# Shaping a nanobody against the enamine deaminase RidA

Let's begin with the starting design, a nanobody of 113 residues that sat against a patch of helix and loop on a RidA-family enamine deaminase from Actinomycetota. All structures and binding effects here were computed, and none was measured.

The nanobody: DVQLQASGGGSVQAGGSLRLSCVASQNPFSFFSMGWYRQVPGSQRERVALIVDDEIFYAGSVEGRFTISRDNAKNSIYLQMNNLKPEDSAVYYCRAIGKGHYWGQGTQVTVSS

The target: MSRESVDAPGCGHATPIPAASRIGPLLASSVVAPYDVGTREVPADAGEQVANVFRRAGLILAAADAGWADVLRITFFTTGPATRDAIDRVWTEHFPDPESRPARHTQLVTLPAGMEVQCEFLAVLPA

Modelled complex:
Amino acid sequence: MSRESVDAPGCGHATPIPAASRIGPLLASSVVAPYDVGTREVPADAGEQVANVFRRAGLILAAADAGWADVLRITFFTTGPATRDAIDRVWTEHFPDPESRPARHTQLVTLPAGMEVQCEFLAVLPA
Amino acid sequence: DVQLQASGGGSVQAGGSLRLSCVASQNPFSFFSMGWYRQVPGSQRERVALIVDDEIFYAGSVEGRFTISRDNAKNSIYLQMNNLKPEDSAVYYCRAIGKGHYWGQGTQVTVSS
Repeated sequence: MSRESVDAPGCGHATPIPAASRIGPLLASSVVAPYDVGTREVPADAGEQVANVFRRAGLILAAADAGWADVLRITFFTTGPATRDAIDRVWTEHFPDPESRPARHTQLVTLPAGMEVQCEFLAVLPA
Repeated sequence: DVQLQASGGGSVQAGGSLRLSCVASQNPFSFFSMGWYRQVPGSQRERVALIVDDEIFYAGSVEGRFTISRDNAKNSIYLQMNNLKPEDSAVYYCRAIGKGHYWGQGTQVTVSS
């Protein structure tokens, strides 16, 4: 199996990294930043940033012929604990069944100016 | 449980048009994504058009010529194919992704020179 780069329109990076990379059924995203789709603008509101992170992750999944049910793990990177409530709200909307949720980990980190949240995810596509 | 039924294929001359339909057993908006894929014998299926929420994506080879749309009242998605070329000849499949990955049966499109 060869490695394939995944491009998702409106989700490109300024650096030479793809939106995600895939080998067979394994899909790993690069950083998913809180930009408004198709721009490099970061909204001031943390709730909007969280919504943007999930929206961009969804577009990357779709570009890879995957969906939310294929997501195994999401790691969030946040600048403070206040974003947790916003993440939990959007998280339960995408993963309403408590018996079928991805693994989740949140790390407190320093992010580029204006950003309060980023994520990365791992997904497993059906054979 | 999820069933998708594609129809509307046929034979046309180059430059012609066809409209494909895919009827789902449930509301198309209930899926994460729906789209059209095509396959020629001996090749892998290729994505032609995709709807994800309110975003639409096309393969470069069909952009400007094909249009995907949804109709909630009929539980359907469509692919309007204009300015057809012989290279568009293939079996076309609709697909939905939600709690699982679902495929419809194929419908043949044949474009003659």

Numbering runs sequentially along each chain and follows no antibody scheme.

One side of the interface was largely nonpolar. The binder's F32, in CDR1, lay across target G58, L61, A62, G67 and W68. From CDR2, L50 and V52 met target A62, F57 covered target P9 and L59, and E55 leaned on that leucine while forming a salt bridge with target R55.

The polar side centred on target D65, which took a hydrogen bond from binder Y37 and salt bridges from binder R47 and R95. R47 also hydrogen-bonded to the target backbone at A62 and A63. In CDR3, I97 rested on target D65 and A66, while H101 hydrogen-bonded to target D70 and touched target P126.

We'll compare each trial with the incumbent, the best design up to that point.

## 1. F32V/G98S

The predicted effect of F32V/G98S was much weaker binding. Binder F32 had spanned the patch around target L61 and W68, while G98, in CDR3, only grazed target A69. The variant could not be placed reliably on the target. Losing the broad aromatic ring was a plausible cause, though the two mutations were not separated.

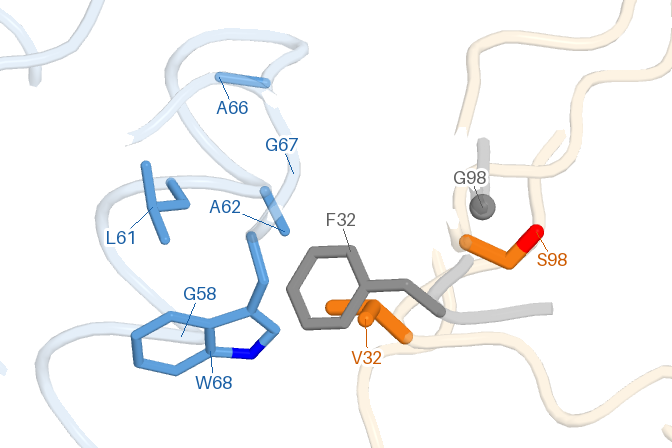
F32V/G98S near target L61, A62 and W68, with old side chains in gray, new ones in orange and target residues in blue. The close-ups each come from a single predicted structure, whose polar contacts are dashed; the discussion ignores those that don't recur across predictions.

## 2. L50S

With L50S, recognition of the target was predicted to deteriorate. The leucine had rested on target A62, whereas serine made no lasting contact, and binder R47 also lost its packing against target A63. Serine was probably too short and polar for this surface.

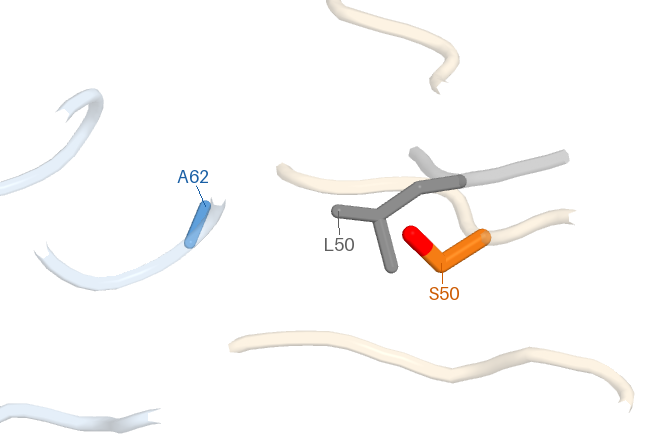
L50S beside target A62.

## 3. F32Y

Bearing F32Y, the binder was expected to bind far less strongly. Tyrosine adds only a hydroxyl, yet the snug fit around target L61, A62 and W68 gave way to an uncertain placement. We can infer that the site had no room, or no hydrogen-bonding partner, for that oxygen.

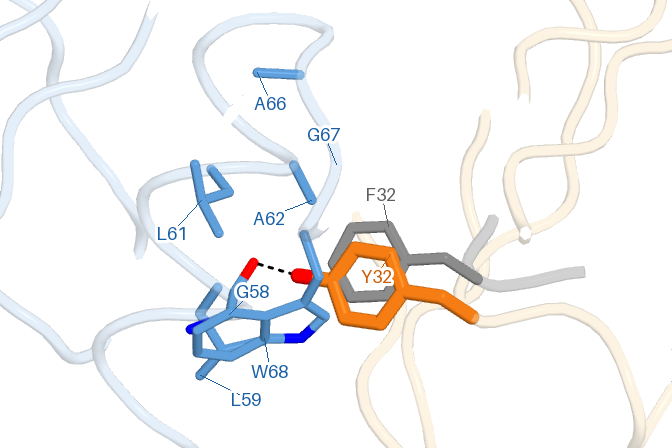
F32Y among target G58, L61, A62, G67 and W68.

## 4. F57L/G98F

The predicted effect of F57L/G98F was a large loss of affinity. In CDR2, leucine kept the contact with target P9 but lost L59, and the new ring in CDR3 merely brushed target A69, as glycine had. Binder V52 picked up target L59, and binder R95 gained a hydrogen bond to the backbone of target D65, but these gains apparently did not compensate.

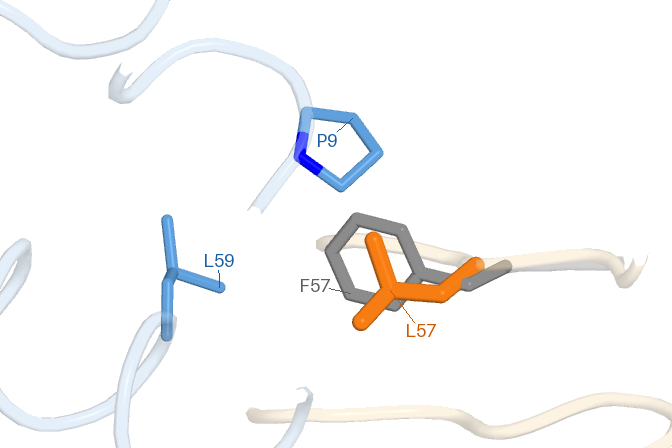
F57L beside target P9 and L59.

## 5. F32Y/L50F

With F32Y/L50F, modelled recognition deteriorated sharply. Both original side chains had pressed on target A62, and with both enlarged, no dependable bound arrangement emerged. F32Y had done as much alone, so this told us little about L50F except that it offered no rescue.

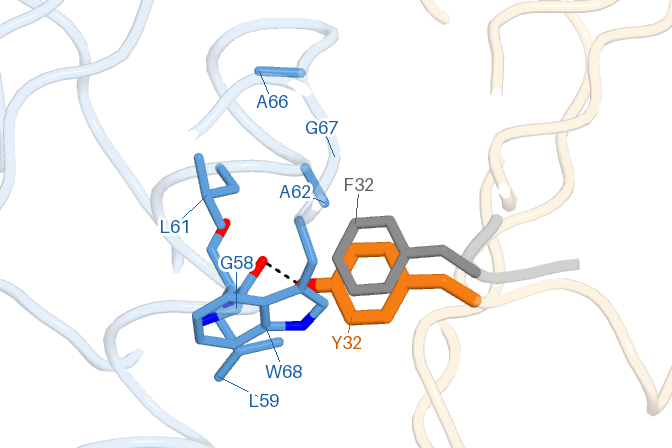
F32Y, from the F32Y/L50F variant, near target L61, A62 and W68.

## 6. E55F/I97P

Carrying E55F/I97P, the nanobody was predicted to bind much more weakly. Binder E55 had paired with target R55 and touched L59, and binder I97 had lain on target D65 and A66. The variant's position was too uncertain to read new contacts. Proline restricts the backbone and may have distorted CDR3, but either mutation could have contributed.

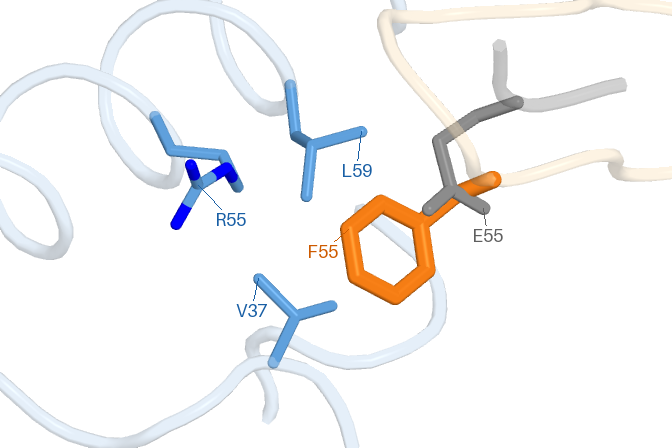
E55F near target V37, R55 and L59.

## 7. G98D

The expected result of G98D was weaker binding. Aspartate, like glycine, only skimmed target A69, so the contacts did not explain the loss. Perhaps the loop needed glycine's flexibility, or an added negative charge was unwelcome near target D65 and D70.

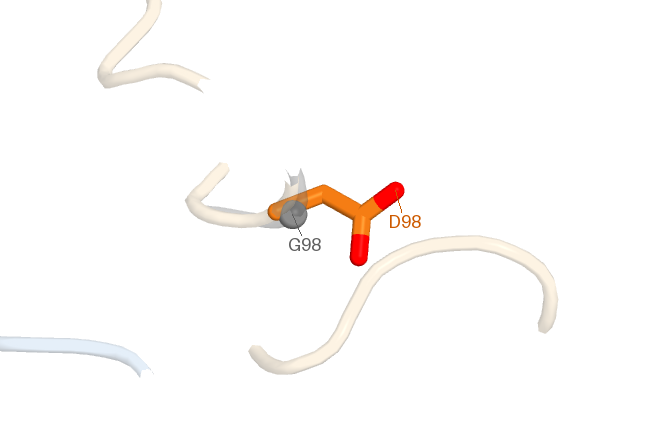
G98D, with no target residue close enough to be drawn.

## 8. V52I

Once V52I was made, recognition was expected to worsen. Valine had touched target A62, and isoleucine met target L59 instead. The extra carbon thus traded one contact for another, which suggested limited room at this CDR2 position.

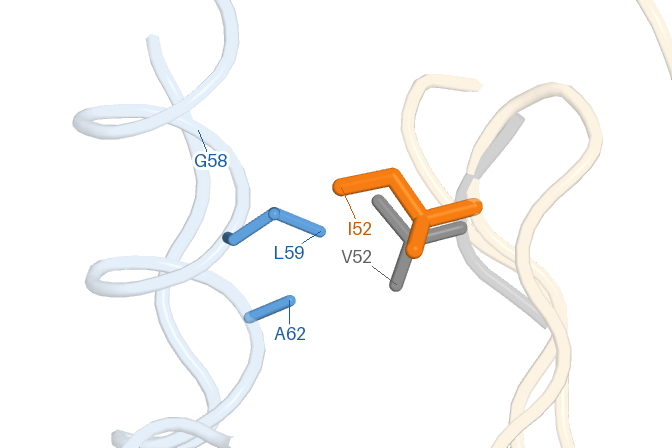
V52I near target G58, L59 and A62.

## 9. V52A/I97R

Bearing V52A/I97R, the binder had far lower predicted affinity. The valine had met target A62 and the isoleucine target D65 and A66, but their replacements could not be located with confidence. Arginine might seem a natural partner for D65, yet its long, charged side chain may have fitted poorly where a compact, nonpolar one had sat.

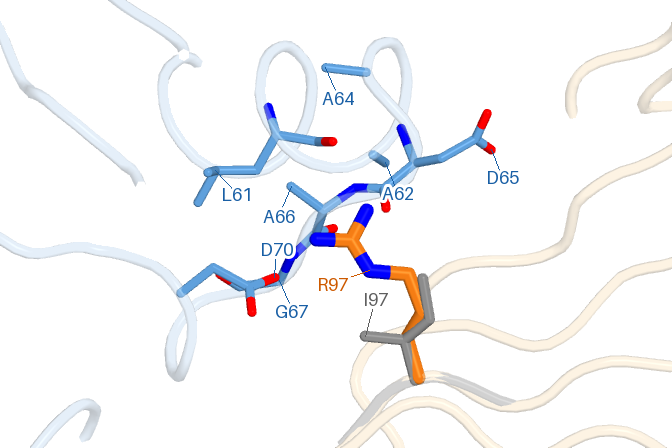
I97R, with the variant laid onto the earlier design's pose, near target D65, A66 and D70.

## 10. L50I

The computed effect of L50I was binding neither stronger nor weaker, and the starting design remained the incumbent. Isoleucine touched target A62 more lightly than leucine had. Set beside the serine result, this suggested that aliphatic bulk mattered more here than the exact branching.

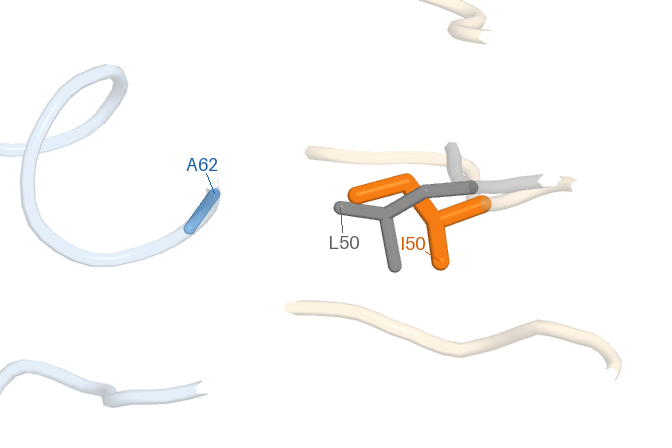
L50I beside target A62.

## 11. F57V/R95N

With F57V/R95N, recognition was predicted to fall steeply. Valine still reached target P9 but not L59, which binder V52 contacted instead. Asparagine, shorter than arginine and neutral, gave up the salt bridge to target D65 and found no steady partner. Nonpolar cover and a charge pair went together, so we cannot divide the blame.

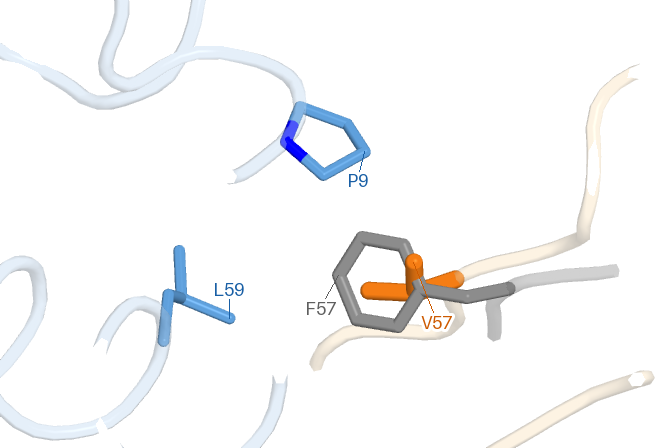
F57V beside target P9 and L59.

## 12. F29S/E55Y

Carrying F29S/E55Y, the nanobody was predicted to bind more strongly, and it became the incumbent. Binder position 29, in CDR1, made no lasting target contact before or after. Tyrosine at 55 gave up the salt bridge to target R55, kept L59 and reached target V37, while binder R47 lost its hydrogen bond to target A62. A ring spanning those aliphatic side chains plausibly helped, although F29S may have contributed indirectly.

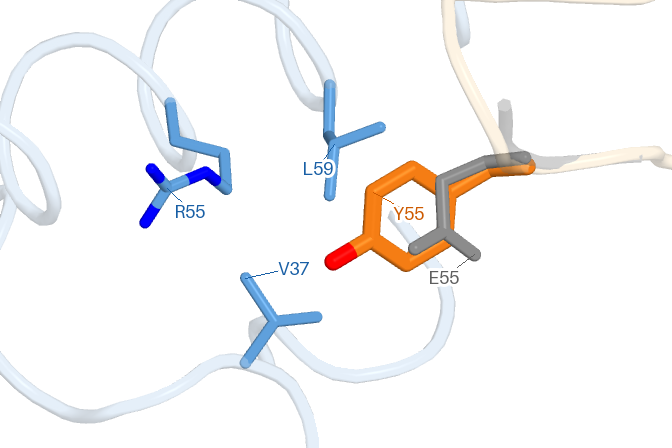
E55Y near target V37, R55 and L59.

## 13. Y55F/K99M

The expected effect of Y55F/K99M was essentially unchanged binding, and neither mutation was kept. Phenylalanine covered target V37 and L59 as tyrosine had, and methionine in CDR3 grazed target A69 as lysine had. The hydroxyl therefore looked dispensable, which also made I97P the likelier culprit in trial 6.

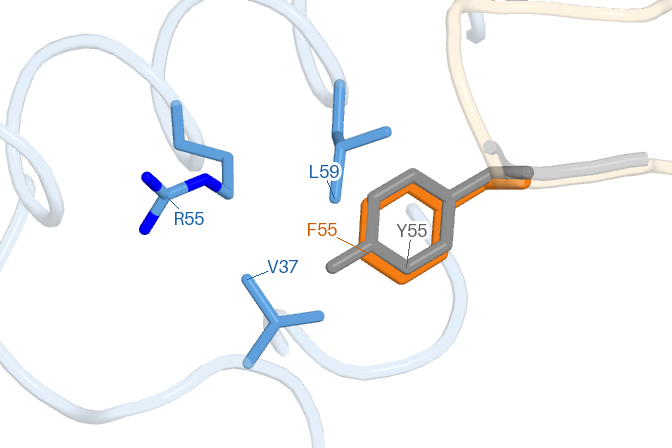
Y55F near target V37, R55 and L59.

## 14. V52A

With V52A alone, recognition was predicted to improve, and the mutation joined the incumbent. Alanine made only faint contact with target A62, but other contacts shifted. Binder R47 recovered its hydrogen bond to the backbone of A62, and binder I97 gained packing on target D65. Binder Y55 exchanged target V37 for P9, and binder F57 let go of target L59.

A smaller side chain may have let the surfaces settle together, consistent with the loss from the larger isoleucine. This also cast suspicion on I97R in trial 9, though the background there was different.

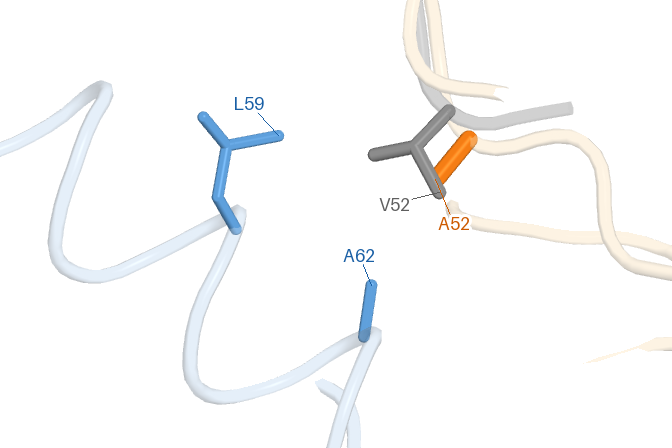
V52A beside target L59 and A62.

## 15. D54Y/R95D

Bearing D54Y/R95D, the binder was expected to bind far more weakly. In the incumbent, D54 of CDR2 formed a salt bridge with target R55, and binder R95 by now only brushed target D65. The variant had no trustworthy placement. It removed a favorable charge pair and probably put one acid near another, and either change could have hurt.

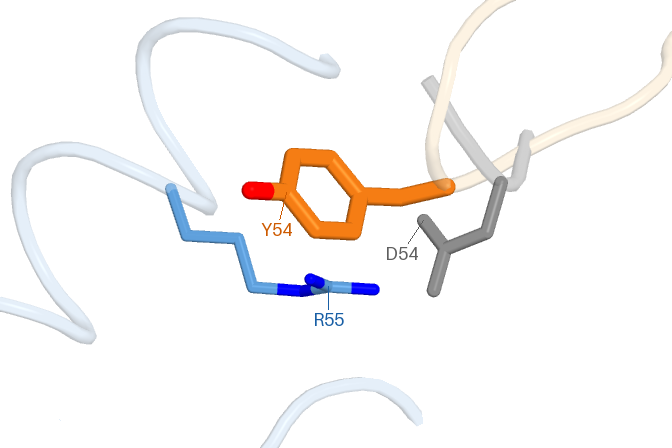
D54Y, with the variant laid onto the earlier design's pose, beside target R55.

## 16. L50F

The predicted effect of L50F alone was much weaker binding. Phenylalanine lay against target A62 just as leucine had, so the contacts gave no explanation. Since isoleucine was tolerated and serine was not, a reasonable inference was that this position suited a medium-sized aliphatic group, and that a rigid ring was too bulky.

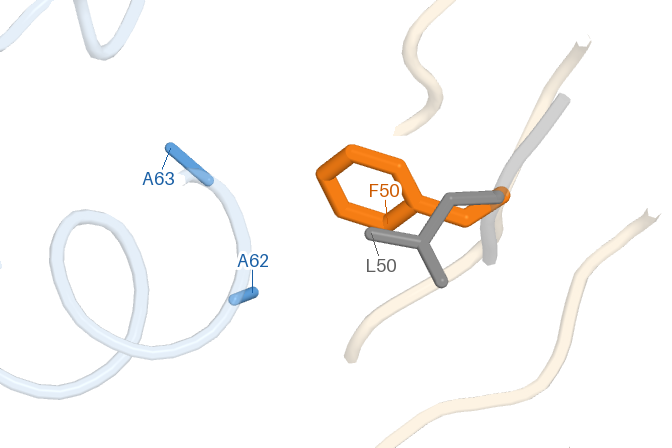
L50F beside target A62 and A63.

## 17. S33A/Y58A

With S33A/Y58A, predicted recognition improved, and both mutations were kept. Neither binder position, 33 in CDR1 or 58 in CDR2, held a steady target contact before or after. Nearby, however, binder Y55 returned from target P9 to V37, and binder F57 regained target L59. The benefit was probably indirect, through the positioning of the loops, and we cannot assign it to either mutation alone.

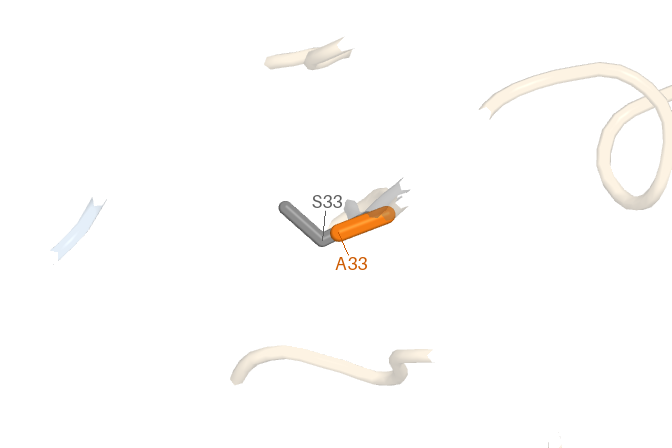
S33A, with no target residue close enough to be drawn.

## What this target wants

The best design overall carried F29S/S33A/V52A/E55Y/Y58A. Its predicted binding was far better than that of the starting design, and its interface was modelled with confidence.

Its sequence: DVQLQASGGGSVQAGGSLRLSCVASQNPSSFFAMGWYRQVPGSQRERVALIADDYIFAAGSVEGRFTISRDNAKNSIYLQMNNLKPEDSAVYYCRAIGKGHYWGQGTQVTVSS

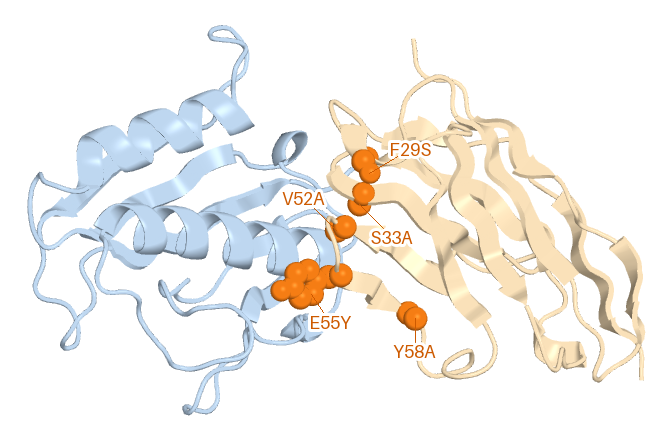
The whole final complex, with the target in pale blue, the binder in pale orange and the side chains that differ from the start as orange spheres.

So what should you take away? The predictions favored well-fitted nonpolar cover over the target helix around L59 and A62. On the binder, that meant phenylalanine at 32, leucine or isoleucine at 50, a small alanine at 52, and tyrosine or phenylalanine at 55 to span target V37 and L59. They also favored keeping binder F57, which finished against target P9, L59, A62 and A63, although it was only ever replaced alongside another mutation.

On the polar side, the favored design held target D65 with framework residues Y37 and R47, and target D70 with binder H101. None of these binder residues was varied, so their case rests on the modelled contacts. Binder I97 covered target A66 nearby.

Single mutations in the binder argued against a hydroxyl on the ring at 32, serine or phenylalanine at 50, extra bulk at 52, and aspartate at 98. With less certainty, paired mutations argued against shrinking 32 or 57, putting proline or arginine at 97, and giving up the charges of D54 and R95. Above all, the predictions favored aromatic rings at binder positions 32, 55 and 57, with smaller aliphatic side chains at 50 and 52.